Engineer: How does a small helical binder cover a surface where greasy side chains lie among acidic groups and exposed backbone? That is the problem posed by this site on a DUF3303 domain-containing protein from Rhodospirillales.

The target sequence is: MKNYIATHSFFSEKLKADCFEAIGSMSEGEIASSMTGERAICQMTWHDGGIGMEMVCWWKAESPDAIIDQLGDMNSFFTTESKELDQTIDFNAMRG

The starting minibinder is: SERERYQAGMRLLRPMFQDVVRTGSPEALEEFKRVYREFYDEVEDEVHKLQLEAVLAALEAEL

Computed backbone of the complex, before any changes:
């Protein structure tokens, strides 16, 4: 698995609202399961509570295609651009 | 790859979607549909086709 930063950019304000409504109707277990697969596992998602048109995710995945496959129906809400990052600095680990 | 074509199509359609919604322009809508059909015909994966169809339907519902 490689590390990716994925940026999700919504198509419209309506699709953004629909996306957050769909997520808000799911249990935590359902959300986690939808973002966990054999080839792609979402580690974190950062968003601004729907103010902007983007969300940012950290994924561990085999490829950008594996991320798209795992997202499934979510791909109709937004585009996804993924960048592989192969170096990590973990400041929390450094702090001890 | 077919996924790269799907991603390229979605990347091009996103700003065009926004232009149609912002302007309400019939010309902008026709250009969106022309580009949509071009990518729709190139995409082979049925899930990707359904996602493209959902995006067009969503655009038309906003108009």
């Amino acid at each position: 698995m490689k590390n990716y930063i994925a940026t999700h950019s919504f198509f419209s304000e309506k699709l953004k609202a629909d996306c957050f409504e769909a997520i808000g109707s799911m249990s935590e277990g359902e959300i986690a399961s939808s973002m966990t697969g054999e080839r792609a596992i979402c580690q974190m998602t950062w968003h601004d509570g729907g103010i902007g048109m983007e969300m940012v995710c950290w994924w561990k995945a085999e490829s950008p295609d594996a991320i798209i496959d795992q997202l499934g129906d979510m791909n109709s809400f937004f585009t996804t651009e993924s960048k592989e990052l192969d170096q990590t600095i973990d400041f929390n680990a450094m702090r001890g | 790859s077919e996924r790269e074509r799907y991603q390229a199509g979605m990347r091009l359609l996103r700003p065009m979607f926004q232009d149609v919604v912002r302007t309400g322009s019939p010309e902008a809508l026709e250009e969106f549909k022309r580009v949509y059909r071009e990518f729709y015909d190139e995409v082979e994966d049925e899930v990707h086709k359904l996602q493209l169809e959902a995006v067009l339907a969503a655009l038309e519902a906003e108009l």

Analyst: Binder helices 1 and 3 face the target's hydrophobic Phe11, Leu15 and Ile68 and its acidic Asp65, Asp69 and Glu81. All structures and binding changes here are computed, not measured. Each round edits the working design, the best binder so far, and is compared with it.

Engineer: Take H48N with E62F. His48 grazes target Ile68 and Asp69, while Glu62 hydrogen-bonds to target Ser12 and rests against target Lys14.

Analyst: Predicted binding is much weaker, and both edits are dropped. No reliable bound arrangement emerges. Phenylalanine cannot replace the glutamate's hydrogen bond, which may matter, but the two edits are not separated.

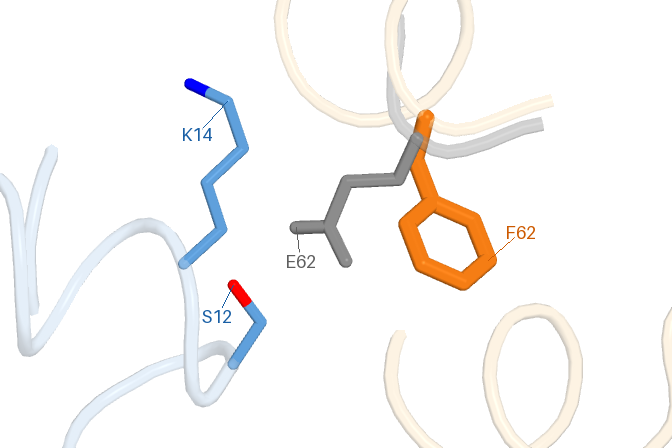
E62F overlaid on the earlier pose near target Ser12 and Lys14, with the old side chain gray, the new one orange and target residues blue. Throughout, dashed lines are the polar contacts of just the one model drawn; the text follows the consensus of the predictions, so the two can differ.

Engineer: What about S1Y, L13I and F17L? Ser1 has no steady contact, Leu13 brushes target Phe11, and Phe17 lies against target Phe11, Ser12 and Leu15.

Analyst: They are predicted to destabilize the complex greatly, leaving the binder's placement uncertain. Losing an aromatic ring from the hydrophobic patch is one plausible cause.

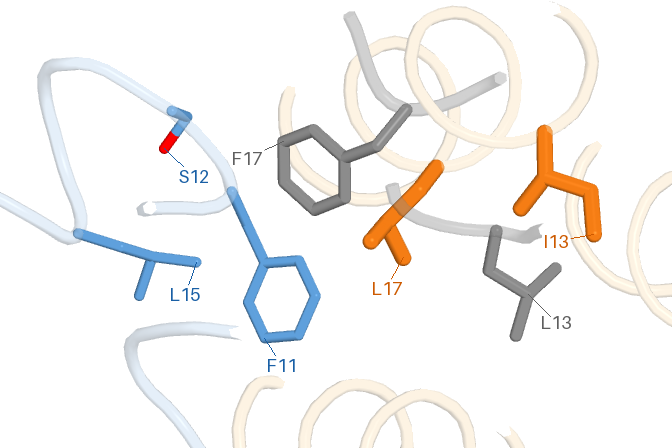
F17L and L13I beside target Phe11, Ser12 and Leu15.

Engineer: And R3S with E62L? Arg3 leans on target Asp65 and forms a salt bridge with Asp69, and Glu62 has its bond to target Ser12.

Analyst: Computed binding goes down, with no dependable structure to inspect. Each edit removes a charged side chain from the interface, so either could contribute.

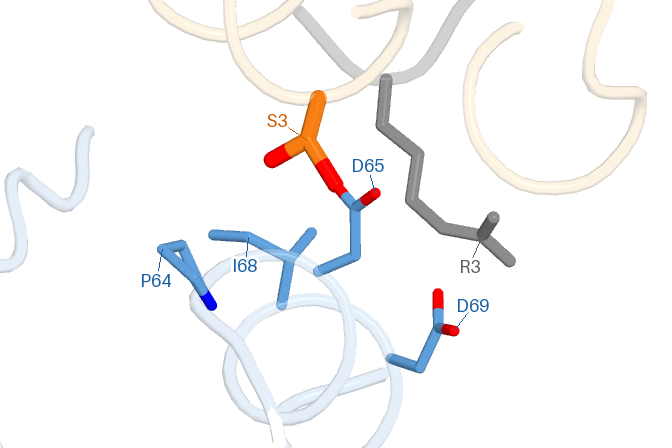
R3S with target Pro64, Asp65, Ile68 and Asp69.

Engineer: Helix 1 takes R3K, Q7Y and R14W. Arg3 pairs with target Asp69, and Gln7 skims target Ile68 and Thr80. Arg14 contacts target Ser9, Phe10, Phe11 and Thr79, bonding to the backbone of the first two.

Analyst: This variant is predicted to bind far worse and cannot be placed with confidence. Two bulky rings may fit poorly along the target's strands.

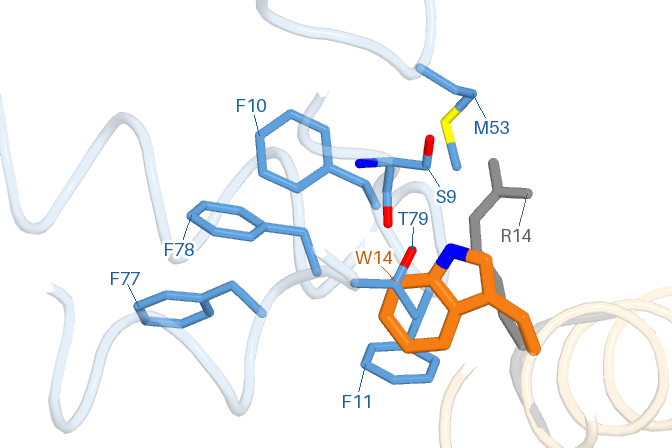
R14W overlaid on the earlier pose, with target residues including Ser9, Phe10, Phe11 and Thr79.

Engineer: How do S1T, Q7R and E62L fare? Ser1 is free, Gln7 only skims the target, and Glu62 meets target Ser12 and Lys14.

Analyst: Computed binding falls sharply. There are no trustworthy contacts to explain it, though this is another set that removes the binder's Glu62.

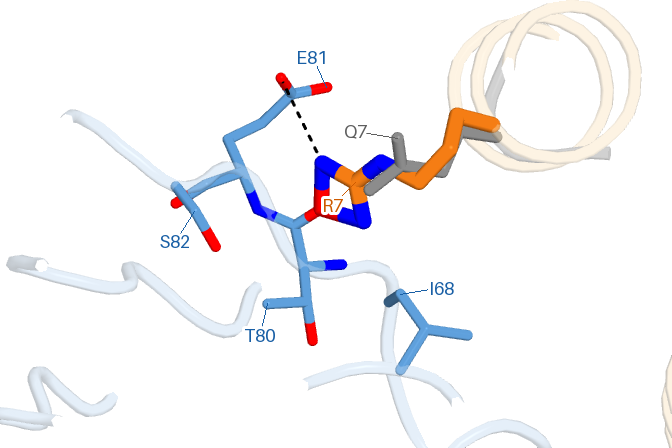
Q7R near target Ile68, Thr80, Glu81 and Ser82.

Engineer: What does E62L do alone, at that same contact with target Ser12 and Lys14?

Analyst: It is predicted to be severely damaging, and no convincing complex forms in the model. Leucine offers neither a side-chain hydrogen bond to the serine nor a negative charge near the lysine, which probably explains the loss. Why the drop is milder alongside R3S is unclear.

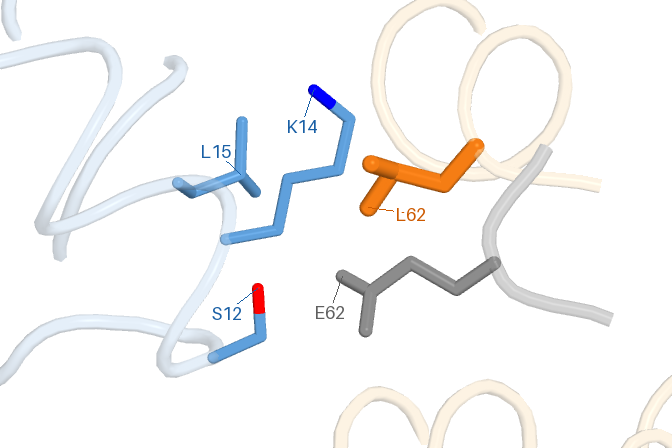
E62L beside target Ser12, Lys14 and Leu15.

Engineer: The starting binder is still the working design, then. What about R3N, replacing the arginine that touches target Asp65 and pairs with Asp69?

Analyst: Predicted binding is stronger, and R3N is kept. Asn3 hydrogen-bonds to both target aspartates and to the backbone of Asp65, which also gains a bond from binder Ser1 to its side chain. Binder Arg14 trades its backbone bonds for one to target Thr79. A compact hydrogen-bond network seems to serve better here than a long, flexible salt bridge.

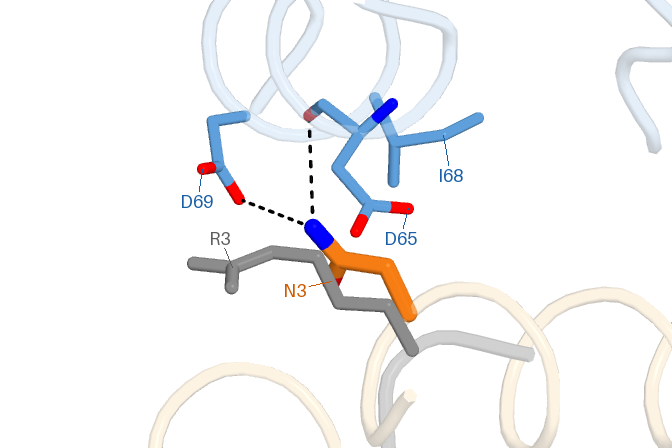
R3N with target Asp65, Ile68 and Asp69.

Engineer: Next come Y6F and R14K. Tyr6 sits against target Ile68, and Arg14 spans target Ser9, Phe10, Phe11 and Thr79.

Analyst: Computed binding goes up greatly, and both join the working design. Binder Lys14 keeps the bond to target Thr79 and contact with Ser9 and Phe11, while Phe6 just reaches target Asn75. Binder Gln18 gains a bond to the backbone of target Phe11, and the backbone of binder Gln51 gains one to target Ser76. The smaller side chains may let the helices seat better, but neither edit can claim the gain alone.

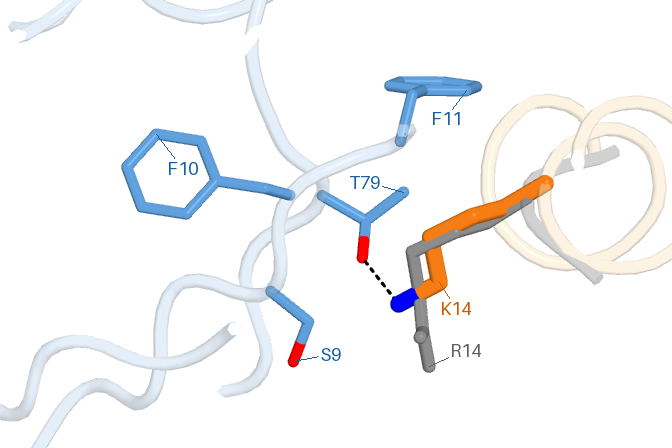
R14K among target Ser9, Phe10, Phe11 and Thr79.

Engineer: What of L12R, V43L and L56A? None of these positions steadily touches the target.

Analyst: Together they are predicted to stabilize the complex, and all are carried forward. The new residues make no steady contact either, although binder Phe6 now settles against target Asn75. An indirect effect on the binder's fold is possible, but the contacts do not establish a cause.

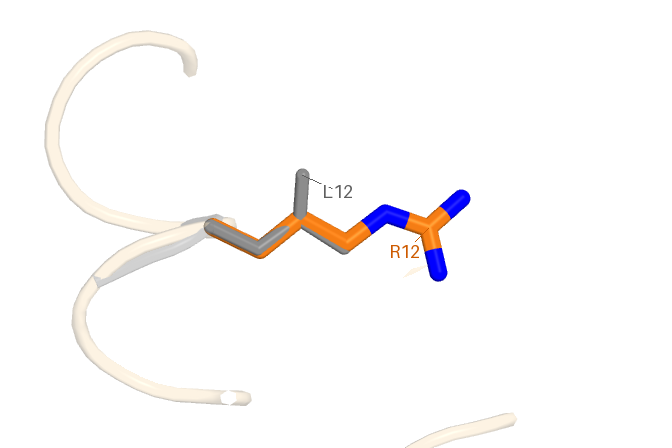
L12R on the binder, with no target residue near enough to draw.

Engineer: Now E44I and Q51T. Glu44 is in a loop with no target partner. Gln51 bonds to the backbone of target Gly72 and, through its own backbone, to target Ser76.

Analyst: The pair is predicted to bind much worse, with no reliable placement. Threonine may be too short to reach target Gly72, but the loop edit could matter as much or more.

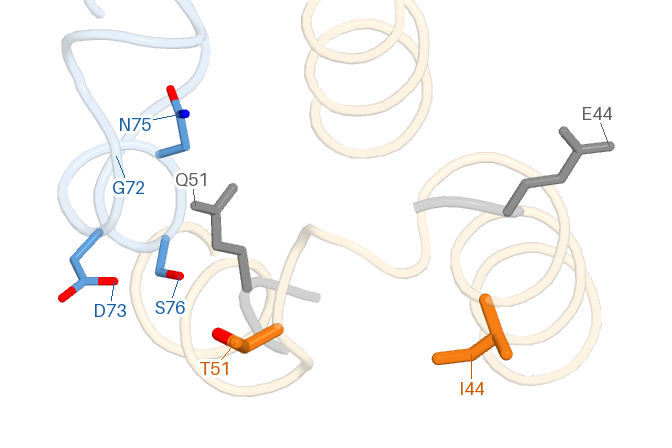
Q51T and E44I overlaid on the earlier pose, with target Gly72, Asp73, Asn75 and Ser76.

Engineer: And E4N, Q7S and A58L? Glu4 grazes target Asp65, Gln7 now lies on target Ile68 and bonds to the Thr80 backbone, and Ala58 meets target Leu15.

Analyst: Predicted binding is far weaker, and the geometry is unresolved. Serine may fall short of the strand, or leucine may crowd a space suited to alanine.

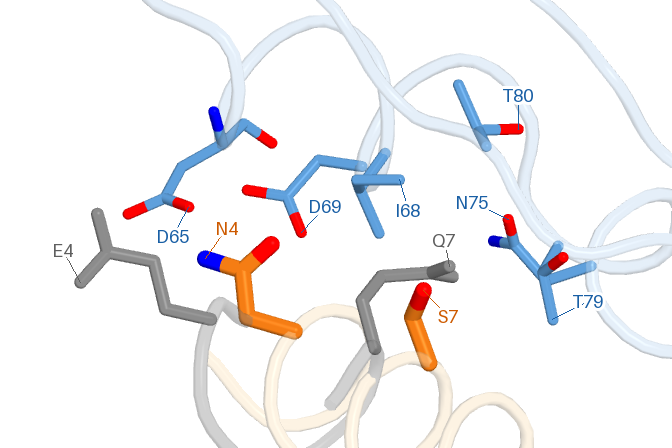
Q7S and E4N with target residues including Asp65, Ile68 and Thr80.

Engineer: Consider E4A, V20A and Q51T. Glu4 has its light touch on target Asp65, Val20 has no steady partner, and Gln51 bonds to target Gly72 and Ser76.

Analyst: This set is predicted to destabilize the complex. Thr51 rests against target Asn75 and Ser76 without either hydrogen bond. That may cost something, though the two alanines could also contribute.

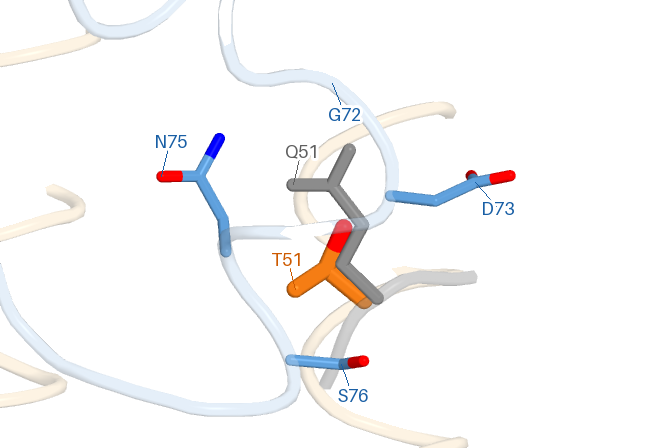
Q51T near target Gly72, Asp73, Asn75 and Ser76.

Engineer: What happens with E46P, in helix 3, where Glu46 makes no lasting target contact?

Analyst: Computed binding goes down. Proline makes no contact either, so the interface offers no explanation. Its rigid backbone might alter how the helix begins.

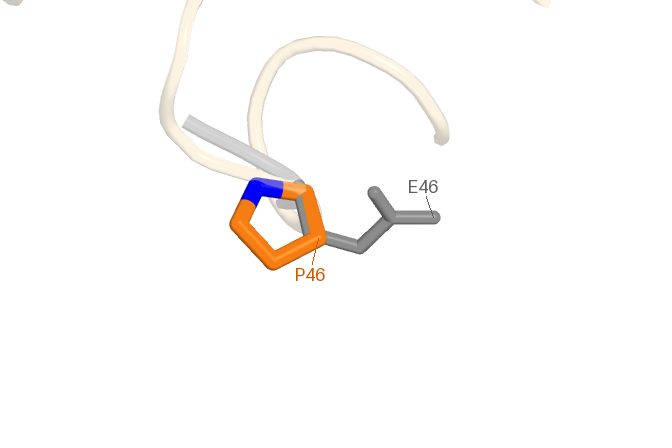
E46P, with no target residue close enough to show.

Engineer: How about V21Y with A54K? Val21 has no steady target contact, and Ala54 just brushes target Ser76.

Analyst: The combination is predicted to be very damaging. Lys54 lies against target Ser76, but binder Phe6, Lys14 and Phe17 lose contact with target Asn75, Ser9 and Leu15, respectively. Such scattered losses suggest that helix 1 shifts.

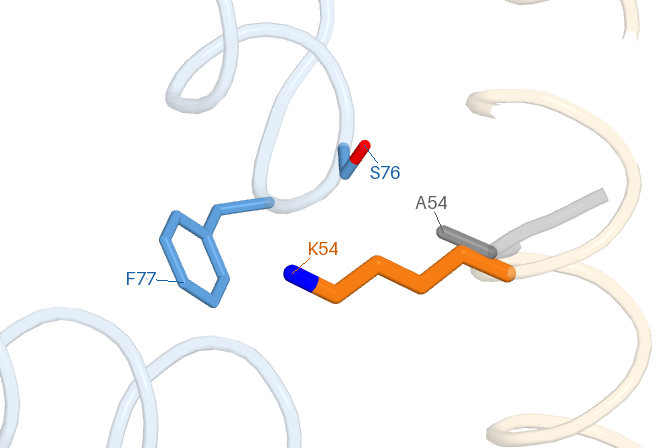
A54K beside target Ser76 and Phe77.

Engineer: V21Y also comes with L29K and L50Q. None of the original residues holds on to the target.

Analyst: Predicted binding is much weaker, and the replacements make no steady contact. Binder Lys14 swaps packing on target Ser9 for a bond to its backbone, and binder Leu59 reaches target Leu15. However, binder Asn3 and Phe6 lose their packing against target Asp65 and Asn75. The binder's own helix packing may be disturbed.

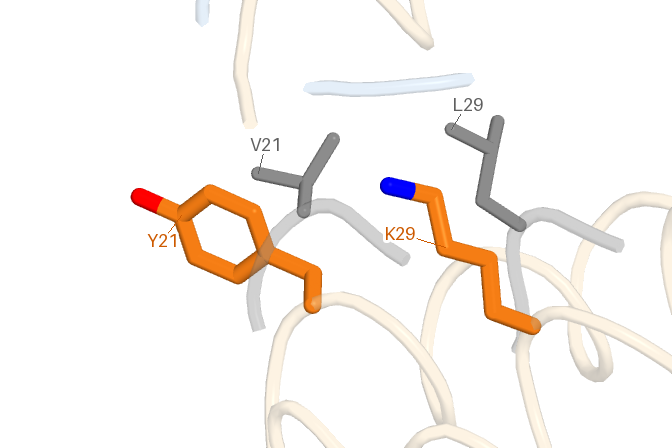
V21Y and L29K, with no target residue within drawing distance.

Engineer: What about N3D, K14R and Q51T? Asn3 bonds to target Asp65 and Asp69, binder Lys14 to target Thr79, and Gln51 to target Gly72 and Ser76.

Analyst: The variant is predicted to bind worse. Asp3 puts a negative charge beside both target aspartates, making repulsion a likely contributor. Arg14 keeps the bond to target Thr79, but Thr51 lacks the glutamine's bonds and binder Arg11 loses its salt bridge to target Glu81, so the cause may be shared.

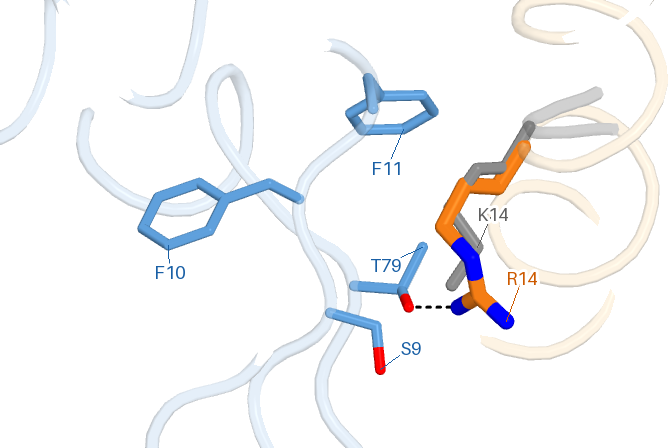
K14R with target Ser9, Phe10, Phe11 and Thr79.

Engineer: Take Q7Y, F17M and V55F. Gln7 engages target Ile68 and Thr80, Phe17 covers target Phe11, Ser12 and Leu15, and Val55 touches target Phe11 and Ser76.

Analyst: Computed binding drops steeply, leaving no credible bound structure. Two edits reshape the packing around target Phe11 at once, which could spoil the fit, as could a tyrosine beside the strand.

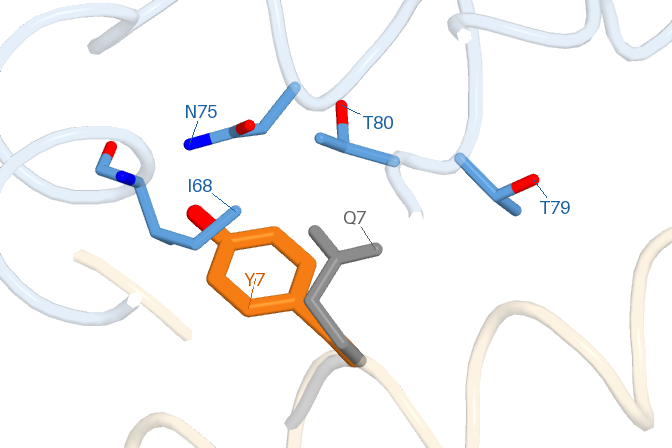
Q7Y overlaid on the earlier pose, near target Ile68, Asn75, Thr79 and Thr80.

Engineer: And Q51T paired with A54K? Gln51 has its bonds to target Gly72 and Ser76, and Ala54 scarcely meets that serine.

Analyst: The pair is predicted to be tolerated, with binding about unchanged, so the working design stays. Thr51 contacts target Asn75 and Ser76, while Lys54 touches Ser76 and forms a salt bridge with target Asp73. The bridge may offset the lost bonds, or Q51T may simply cost little.

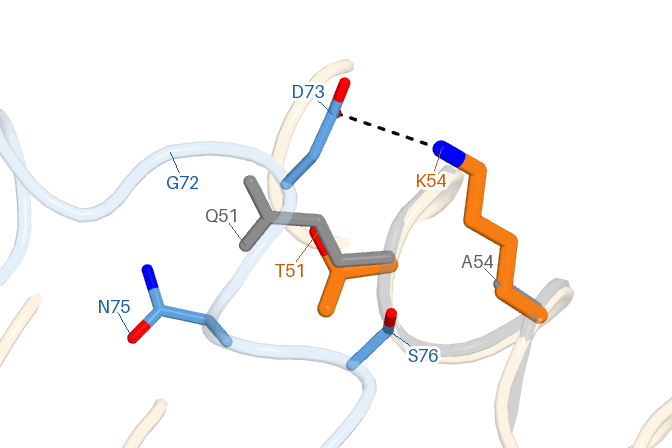
Q51T and A54K beside target Gly72, Asp73, Asn75 and Ser76.

Engineer: What does V21Y do by itself, given that Val21 has no steady target partner?

Analyst: It is predicted to destabilize the complex greatly, enough that it could account for both earlier rounds containing it. Tyr21 finds no partner either. Binder Leu59 gains target Leu15, but binder Asn3, Phe6 and Lys14 lose packing against target Asp65, Asn75 and Thr79. The large ring probably changes how the helices sit.

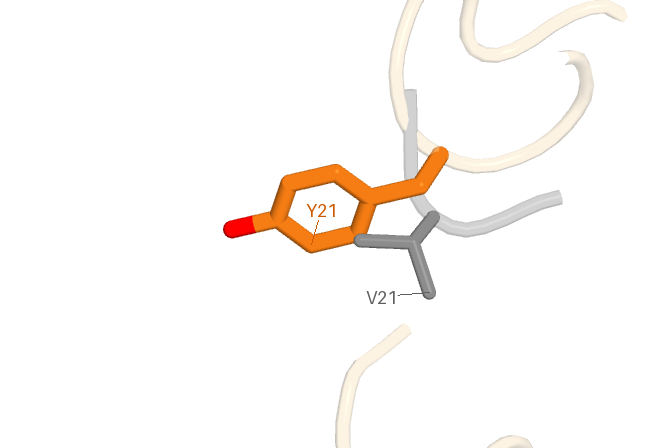
V21Y, with no target residue near enough to appear.

Engineer: Which design comes out best overall?

Analyst: The one carrying R3N, Y6F, L12R, R14K, V43L and L56A. It is predicted to bind far better than the start, with a confidently modelled interface.

Its sequence is: SENERFQAGMRRLKPMFQDVVRTGSPEALEEFKRVYREFYDELEDEVHKLQLEAVAAALEAEL

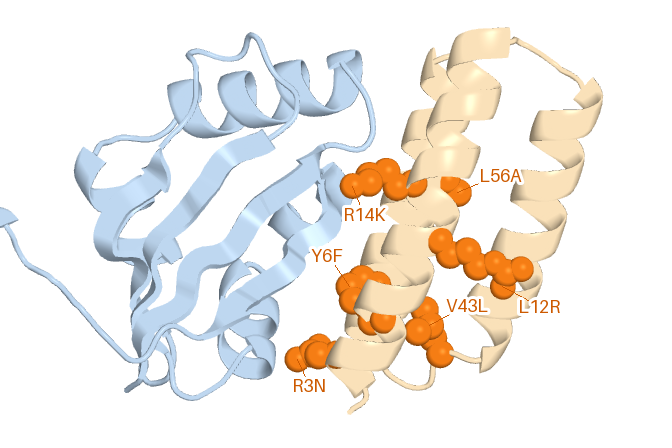
The whole final complex, with the target pale blue, the binder pale orange and side chains that differ from the start as orange spheres.

Engineer: So what does this target want from a binder?

Analyst: The predictions favor a closely fitted hydrophobic center with polar anchors around it. Binder Met10, Phe17 and Val55 surround target Phe11, while Phe17 and the small Ala58 cover target Leu15. Single edits support two anchors: glutamate at binder position 62, facing target Ser12 and Lys14, and a short, neutral asparagine at position 3, facing target Asp65 and Asp69.

Along the strands and the adjoining loop, the favored model has binder Gln7 and Gln18 bonding to target backbone, Arg11 pairing with target Glu81, and binder Lys14 bonding to target Thr79. That lysine is favored together with phenylalanine at position 6. Binder Gln51 reaches the backbone of target Gly72, though threonine there with lysine at 54 does about as well.

The predictions argue against a hydrophobic residue at binder position 62, tyrosine at 21 and proline at 46, the last two showing that positions without target contact still matter. Less certainly, because those edits come in groups, they disfavor an acid at 3, replacing Gln7 or Phe17, and bulky hydrophobic side chains at 14, 55 or 58.